The target is a bacterial polymerase nucleotidyl transferase domain-containing protein.

Target sequence: MIVKLNIDKNKLDKFCKENNIKKLSFFGSILTDKFTDASDIDILVEFKKDHKPGFLGMAKMERELSEFLNIKIDLKTIEELSQHIRESIVQEAEVKYG

Starting minibinder: HRPFREVARFLAEPIIRHDPRVARKLAKAIRSGGYSHARKILRELREFFRAVISSEAVDRFFDELERLPDEEIDAFLRAMADELAR

Predicted starting complex, target first:
């Protein structure tokens, strides 16, 4: 699926720097052949120490990233991942920034 | 306590109507956080309602919520998360 997304590296880097993002990764169905045009892109984000935004900031970032990538985004933090799958997701995730 | 559920429903409905994305992120923040995050969520929730409704009644309500013990604030937020998920 990454082949279908034309990601402007410079815009992504600027977005991440402006939002205090330490690491941004793709995970979930976008990395598989199950991903469709109707699917959301699951994005895992880690923030710089003491810079984690609140729920309003997360909503704003998700909206902006969705507009930038022109697709529905589900922006998640590591804390939102179940303990049972956390290690697997981080291991399989494809890093795009950081 | 029944007032928490009724108040939670009353507050959740305008959040869903105003911005479903905000509602989803709020619910996720509540469920993934512990007591240490509850008061931060409450402060951000006050800012949301100030921006949408803007009244001294909003501030008075949130002042009363912030005086509650942590476990009662957590219970209120859990009720909100339930209402946001329906």
């Amino acid at each position: 699926m990454i082949v279908k997304l034309n990601i402007d590296k410079n815009k992504l880097d600027k977005f991440c720097k402006e939002n205090n993002i330490k690491k941004l990764s793709f995970f979930g169905s976008i990395l598989t052949d199950k991903f469709t045009d109707a699917s959301d892109i699951d994005i895992l984000v880690e923030f710089k120490k003491d810079h984690k935004p609140g729920f309003l900031g997360m909503a704003k970032m998700e909206r902006e990233l969705s507009e930038f990538l022109n697709i529905k985004i589900d922006l998640k933090t590591i804390e939102e991942l179940s303990q049972h799958i956390r290690e697997s997701i981080v291991q399989e995730a494809e890093v795009k920034y950081g | 306590h029944r007032p928490f559920r009724e108040v939670a429903r009353f507050l959740a409905e305008p959040i869903i109507r105003h911005d479903p994305r905000v509602a989803r992120k709020l619910a996720k923040a509540i469920r993934s956080g512990g007591y240490s995050h509850a008061r931060k969520i409450l402060r951000e929730l006050r800012e949301f309602f100030r921006a949408v409704i803007s009244s001294e009644a909003v501030d008075r309500f949130f002042d009363e919520l912030e005086r509650l013990p942590d476990e009662e604030i957590d219970a209120f937020l859990r009720a909100m998360a339930d209402e946001l998920a329906r």

Every structure and effect described here is computed, with predicted complexes judged at the binding interface, and none is measured.

## Position 28

Swapped into the starting design, p.Lys28Arg boosts predicted binding and becomes the baseline. On the binder's second helix, Lys28 forms a salt bridge with target Asp74 and rests against Glu80. Arginine keeps both and also reaches target Lys76. Its broad guanidinium group may add enough packing to outweigh that nearby positive charge. Binder Lys40 also gains a hydrogen bond to the backbone of target Lys52.

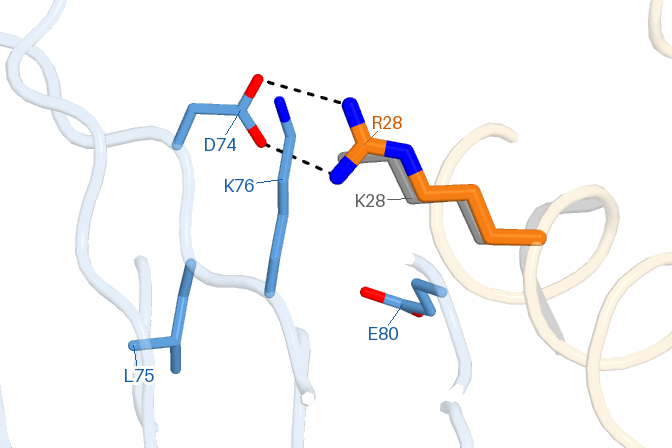
The p.Lys28Arg swap near target Asp74, Lys76 and Glu80, with the old side chain gray, the new one orange and target residues blue. Dashes in these pictures mark polar contacts in a single prediction; the text follows the consensus of the predictions, so the two can differ.

## Positions 19 and 47

In the p.Asp19Asn + p.Glu47Met variant, the binder's predicted hold is far weaker, so the baseline stays. Binder Asp19, in a loop, pairs with target Arg63, while Glu47 on the third helix leans on target Leu56. Neutral asparagine cannot make that salt bridge, but no reliable complex emerges, and either swap could be responsible.

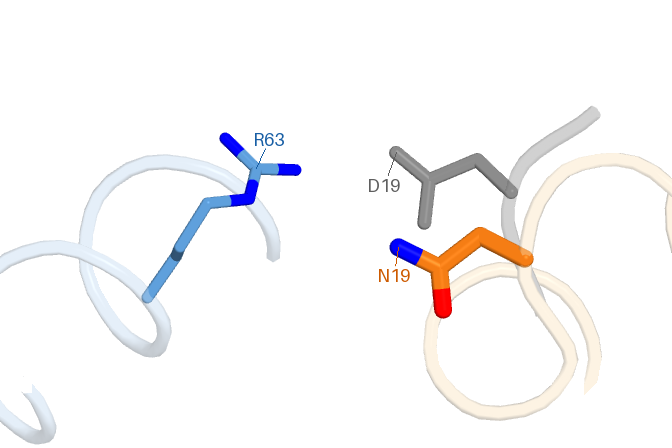
The p.Asp19Asn swap beside target Arg63.

## Positions 26 and 48

The sequence containing p.Leu26Phe + p.Phe48Tyr is predicted to bind much more loosely and is dropped. Binder Leu26 sits against target Phe55, and binder Phe48 against target Leu56. The variant has no dependable placement. Tyrosine's hydroxyl may be unwelcome at a greasy contact, though this pair cannot separate the two swaps.

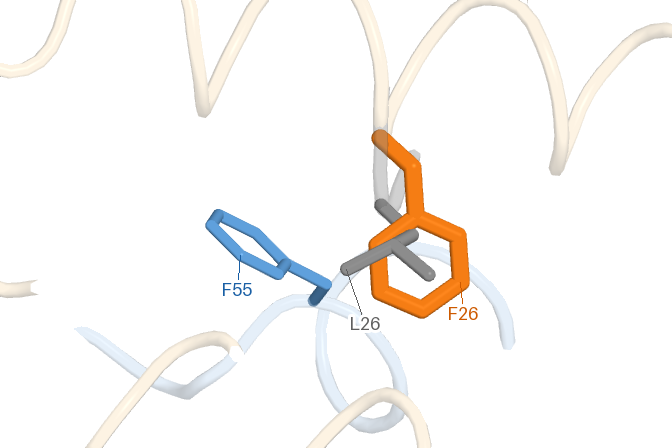
The p.Leu26Phe swap beside target Phe55.

## Positions 19, 21 and 25

When p.Asp19Leu + p.Arg21Lys + p.Lys25Glu is introduced, the modelled complex is far weaker, and the baseline stands. Binder Arg21 and Lys25, both on the second helix, form salt bridges with target Glu62. With the variant's position uncertain, repulsion is only a plausible explanation: Glu25 would face another acid. Leucine also gives up the charge that pairs with target Arg63.

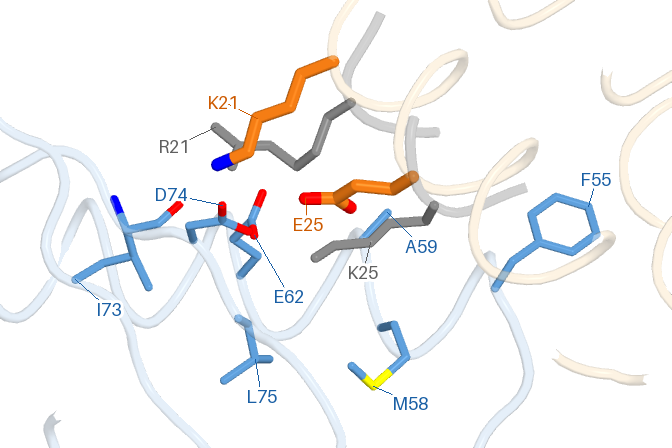
The p.Arg21Lys + p.Lys25Glu swaps, overlaid on the earlier design's pose, near target Phe55, Met58, Ala59 and Glu62.

## Positions 21 and 44

Modelling suggests that p.Arg21Met + p.Glu44Asn severely hinders recognition, and the pair is discarded. Binder Glu44, on the third helix, lies against target Gly54, Phe55 and Leu56 and hydrogen-bonds to the backbone of the latter two. Shorter asparagine may fall short of them, while methionine cannot replace Arg21's salt bridge to target Glu62. No trustworthy arrangement is available to check either idea.

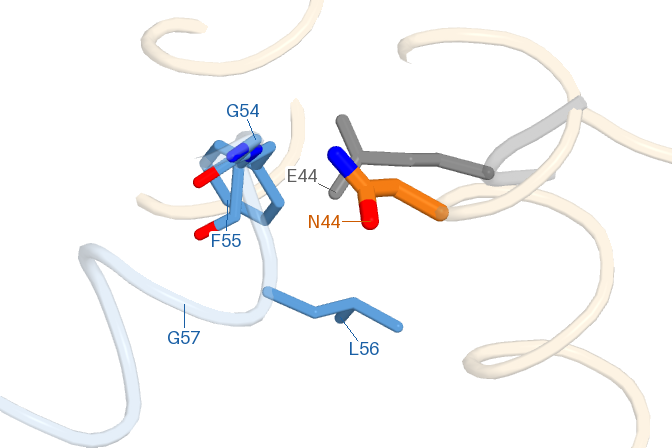
The p.Glu44Asn swap beside target Gly54, Phe55 and Leu56.

## Positions 26 and 44

If p.Leu26Met + p.Glu44Pro goes ahead, the baseline is expected to be by far the better binder, so it is kept. The variant finds no convincing fit. Methionine preserves the hydrophobic character facing target Phe55, making proline the likelier culprit: it cannot supply Glu44's side-chain hydrogen bonds and tends to disrupt helices.

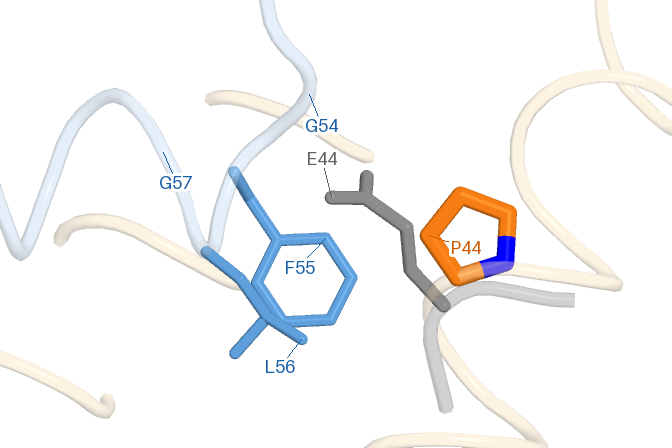
The p.Glu44Pro swap, overlaid on the earlier design's pose, near target Gly54, Phe55 and Leu56.

## Position 25

Swapped into the baseline, p.Lys25His improves predicted binding and is carried forward. Binder Lys25 packs against target Phe55, Met58, Ala59 and Glu62, with a salt bridge to Glu62 and a hydrogen bond to the Leu75 backbone. Histidine retains the packing, extends it to Leu75 and hydrogen-bonds to Glu62 instead.

Binder Arg28 now bonds to the Leu75 backbone, while binder Lys40 loses its link to target Lys52. A compact, polar ring seems to suit this partly hydrophobic site.

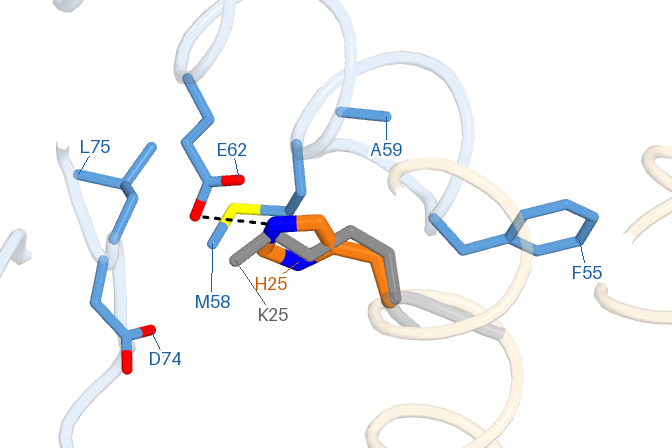
The p.Lys25His swap among target Phe55, Met58, Ala59, Glu62 and Leu75.

## Positions 3 and 68

In the p.Pro3Val + p.Leu68Glu variant, the predicted hold is essentially unchanged, and neither swap is retained. Binder positions 3, in the first helix, and 68, in a loop, have no lasting target contact before or after. Small shifts elsewhere, including binder Ile41 settling against target Phe55, bring no evident benefit.

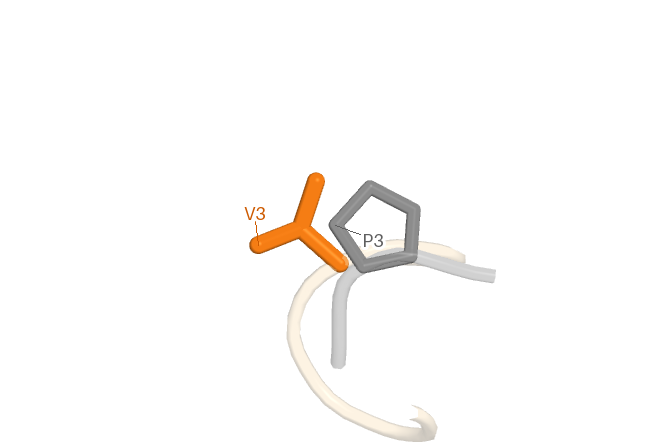
The p.Pro3Val swap, with no target residue close enough to show.

## Positions 21, 24 and 26

The sequence containing p.Arg21Phe + p.Arg24Glu + p.Leu26Phe is predicted to bind far more loosely and is set aside. Both binder arginines form salt bridges with target Glu62. Removing them and adding an acid could turn attraction into repulsion. The complex is too uncertain to show this, or to reveal what Phe26 does beside target Phe55.

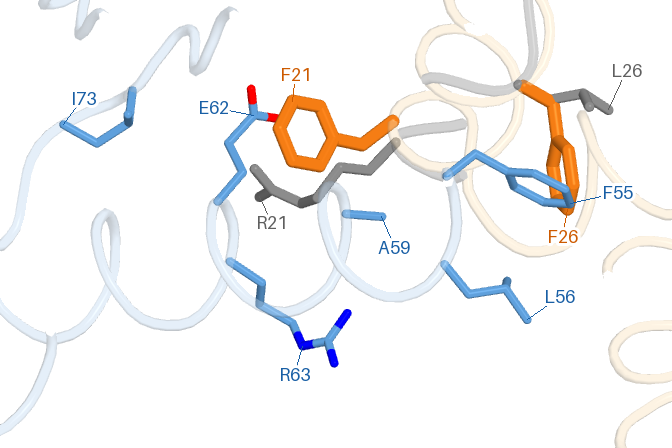
The p.Arg21Phe + p.Leu26Phe swaps, overlaid on the earlier design's pose, near target Phe55, Ala59, Glu62 and Arg63.

## Positions 26 and 41

When p.Leu26Gln + p.Ile41Leu is introduced, the modelled complex is much weaker, leaving the baseline in place. Binder Leu26 packs against target Phe55, which Ile41 on the third helix only grazes. A polar amide may be a poor partner for that ring, but there is no credible fit to inspect, and Leu41 could contribute too.

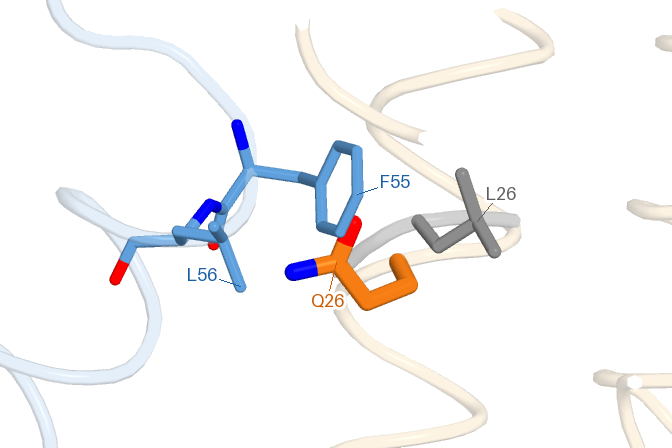
The p.Leu26Gln swap, overlaid on the earlier design's pose, near target Phe55 and Leu56.

## Positions 22 and 32

Modelling suggests that p.Val22Leu + p.Ser32Glu hinders recognition, so neither second-helix swap is kept. Leucine preserves Val22's contacts with target Phe55 and Leu56 and adds Ala59. Where binder Ser32 rests against target Glu80, glutamate puts like charges together, though it gains a salt bridge to target Lys52. Repulsion, or crowding by leucine, may outweigh the new contacts.

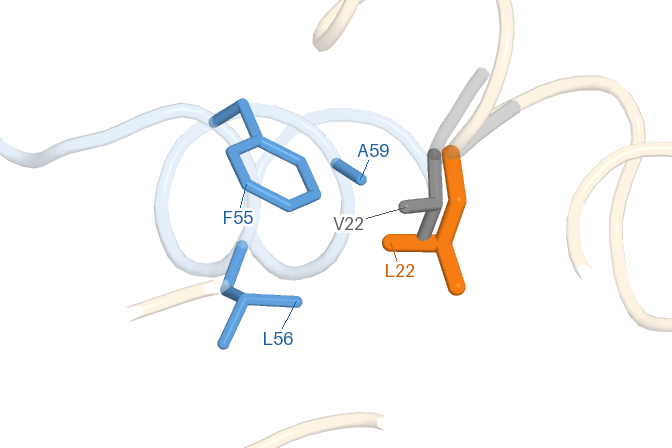
The p.Val22Leu swap beside target Phe55, Leu56 and Ala59.

## Positions 15 and 30

If p.Ile15Met + p.Ile30Val goes ahead, the baseline is expected to be outperformed, and this variant replaces it. Neither original isoleucine steadily touches the target. Met15, on the binder's first helix, now brushes target Phe55, while Val30 on the second stays out of contact.

Elsewhere, binder Ser32, Ile41 and Glu47 gain packing against target Glu79, Phe55 and Leu56, respectively. The helices may sit slightly differently, but neither swap can take sole credit.

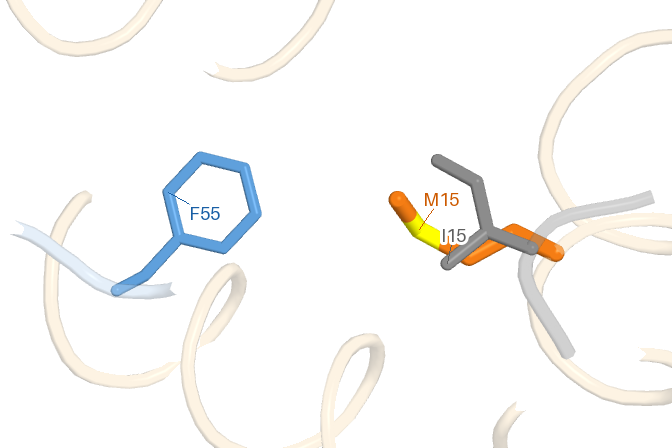
The p.Ile15Met swap near target Phe55.

## Position 37

Swapped into the baseline, p.His37Ala makes no appreciable difference to predicted binding and is not adopted. Neither side chain at this third-helix position holds a steady target contact. Binder Ser32 slips away from target Glu79, apparently at little cost.

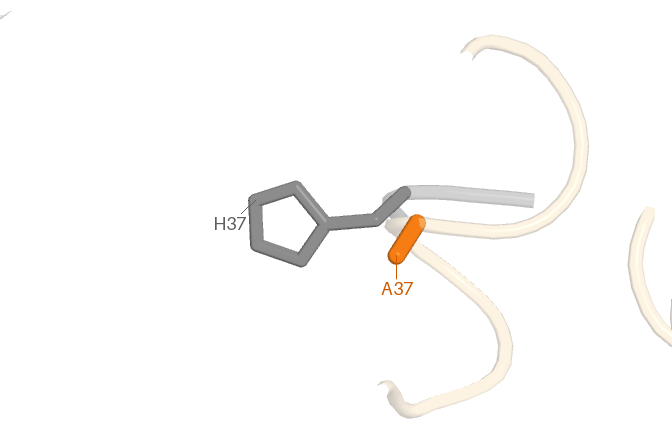
The p.His37Ala swap, with no target residue near enough to draw.

## Position 41

In the p.Ile41Met variant, the predicted hold is about the same, so isoleucine stays. Binder Ile41 packs against target Phe55, whereas methionine only skims it. Binder Val22 gains contact with target Ala59, and binder Ser32 loses target Glu79. This edge of the hydrophobic contact seems to tolerate a looser fit.

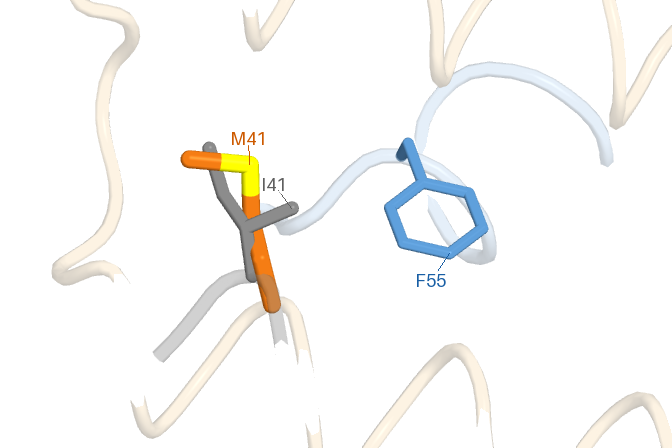
The p.Ile41Met swap beside target Phe55.

## Positions 14, 26 and 63

The sequence containing p.Pro14Glu + p.Leu26Phe + p.Asp63Ser is predicted to bind more tightly and becomes the baseline. Binder positions 14 and 63, on the first and fourth helices, have no steady target contact in either form. Phe26 packs against target Phe55, as leucine did.

Aromatic packing could help, as could removing a helical proline, but the contacts do not settle it. Phe26 is evidently acceptable here, so its earlier setbacks may reflect the accompanying swaps or the older baseline.

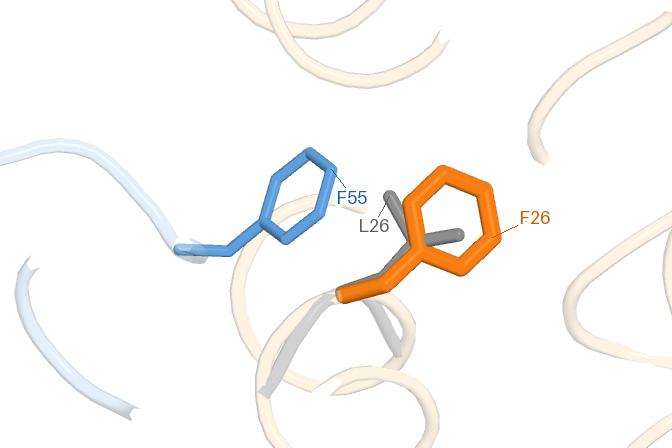
The p.Leu26Phe swap next to target Phe55.

## Positions 28, 44 and 48

When p.Arg28Trp + p.Glu44Lys + p.Phe48Tyr is introduced, the modelled complex is far weaker, and the baseline remains. Binder Trp28 lies against target Glu79 and Glu80 but loses arginine's salt bridge to Asp74 and hydrogen bond to the Leu75 backbone. Binder Lys44 touches only target Phe55, without glutamate's backbone hydrogen bonds. Tyr48 still meets target Leu56.

Binder Arg24 picks up target Asp74, but binder Ser32, Ile41 and Glu47 lose packing. The missing polar anchors are a likely cause, though their individual costs are unknown.

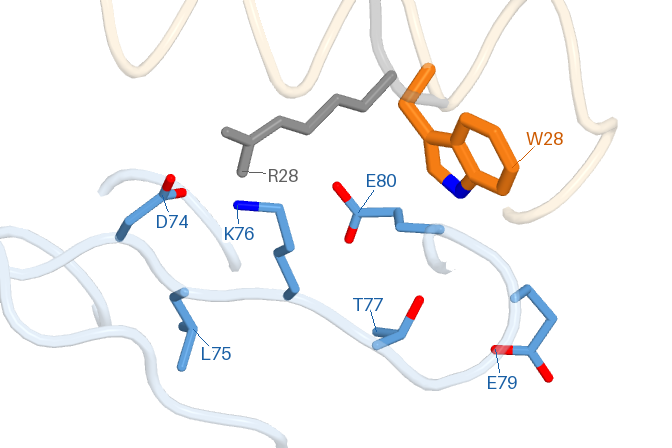
The p.Arg28Trp swap near target Asp74, Leu75, Glu79 and Glu80.

## Position 26

Modelling suggests that p.Phe26Met leaves recognition about the same, so phenylalanine is retained. Both binder side chains pack against target Phe55. This position appears to need hydrophobic bulk more than an aromatic ring, which also strengthens the suspicion that Pro44 undermined the earlier Met26 variant.

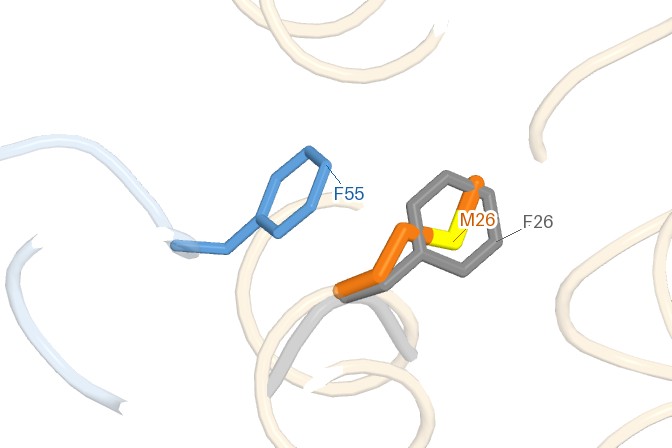
The p.Phe26Met swap beside target Phe55.

## What this target wants

The best design carries p.Pro14Glu + p.Ile15Met + p.Lys25His + p.Leu26Phe + p.Lys28Arg + p.Ile30Val + p.Asp63Ser. It is predicted to bind far better than the starting design, with a confidently modelled interface.

Final sequence: HRPFREVARFLAEEMIRHDPRVARHFARAVRSGGYSHARKILRELREFFRAVISSEAVDRFFSELERLPDEEIDAFLRAMADELAR

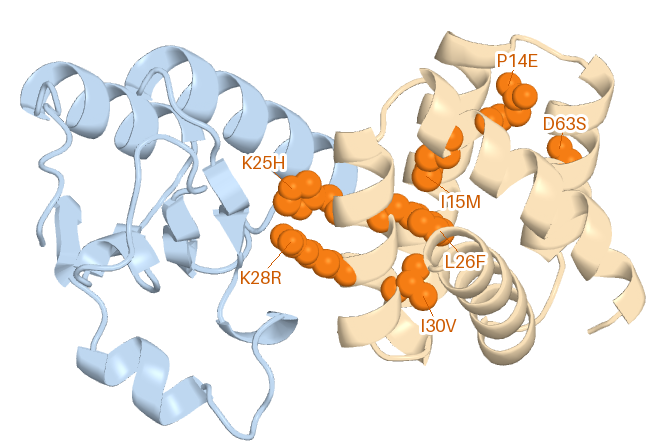
The final complex, with the target pale blue, the binder pale orange and side chains that differ from the start as orange spheres.

The predictions favor a hydrophobic surface around target Phe55 and Leu56, supplied by binder Val22, Phe26, Ile41, Leu45 and Phe48 on the second and third helices. Methionine serves about as well at 26 or 41.

Around that surface, they favor well-placed polar groups. Binder Arg21 and Arg24 pair with target Glu62, and His25 combines a hydrogen bond to it with close packing. Binder Arg28 engages target Asp74 and the Leu75 backbone, while binder Glu44 holds the backbone of target Phe55 and Leu56. His25 and Arg28 have the clearest support, since each improves predicted binding on its own.

The predictions disfavor variants that put acids at binder positions 24, 25 or 32, near the target's glutamates. They also disfavor those that replace Asp19, Arg21 or Glu44, or introduce Gln26, Trp28 or Tyr48. Those swaps all come in combinations, so the case against any one of them remains an inference.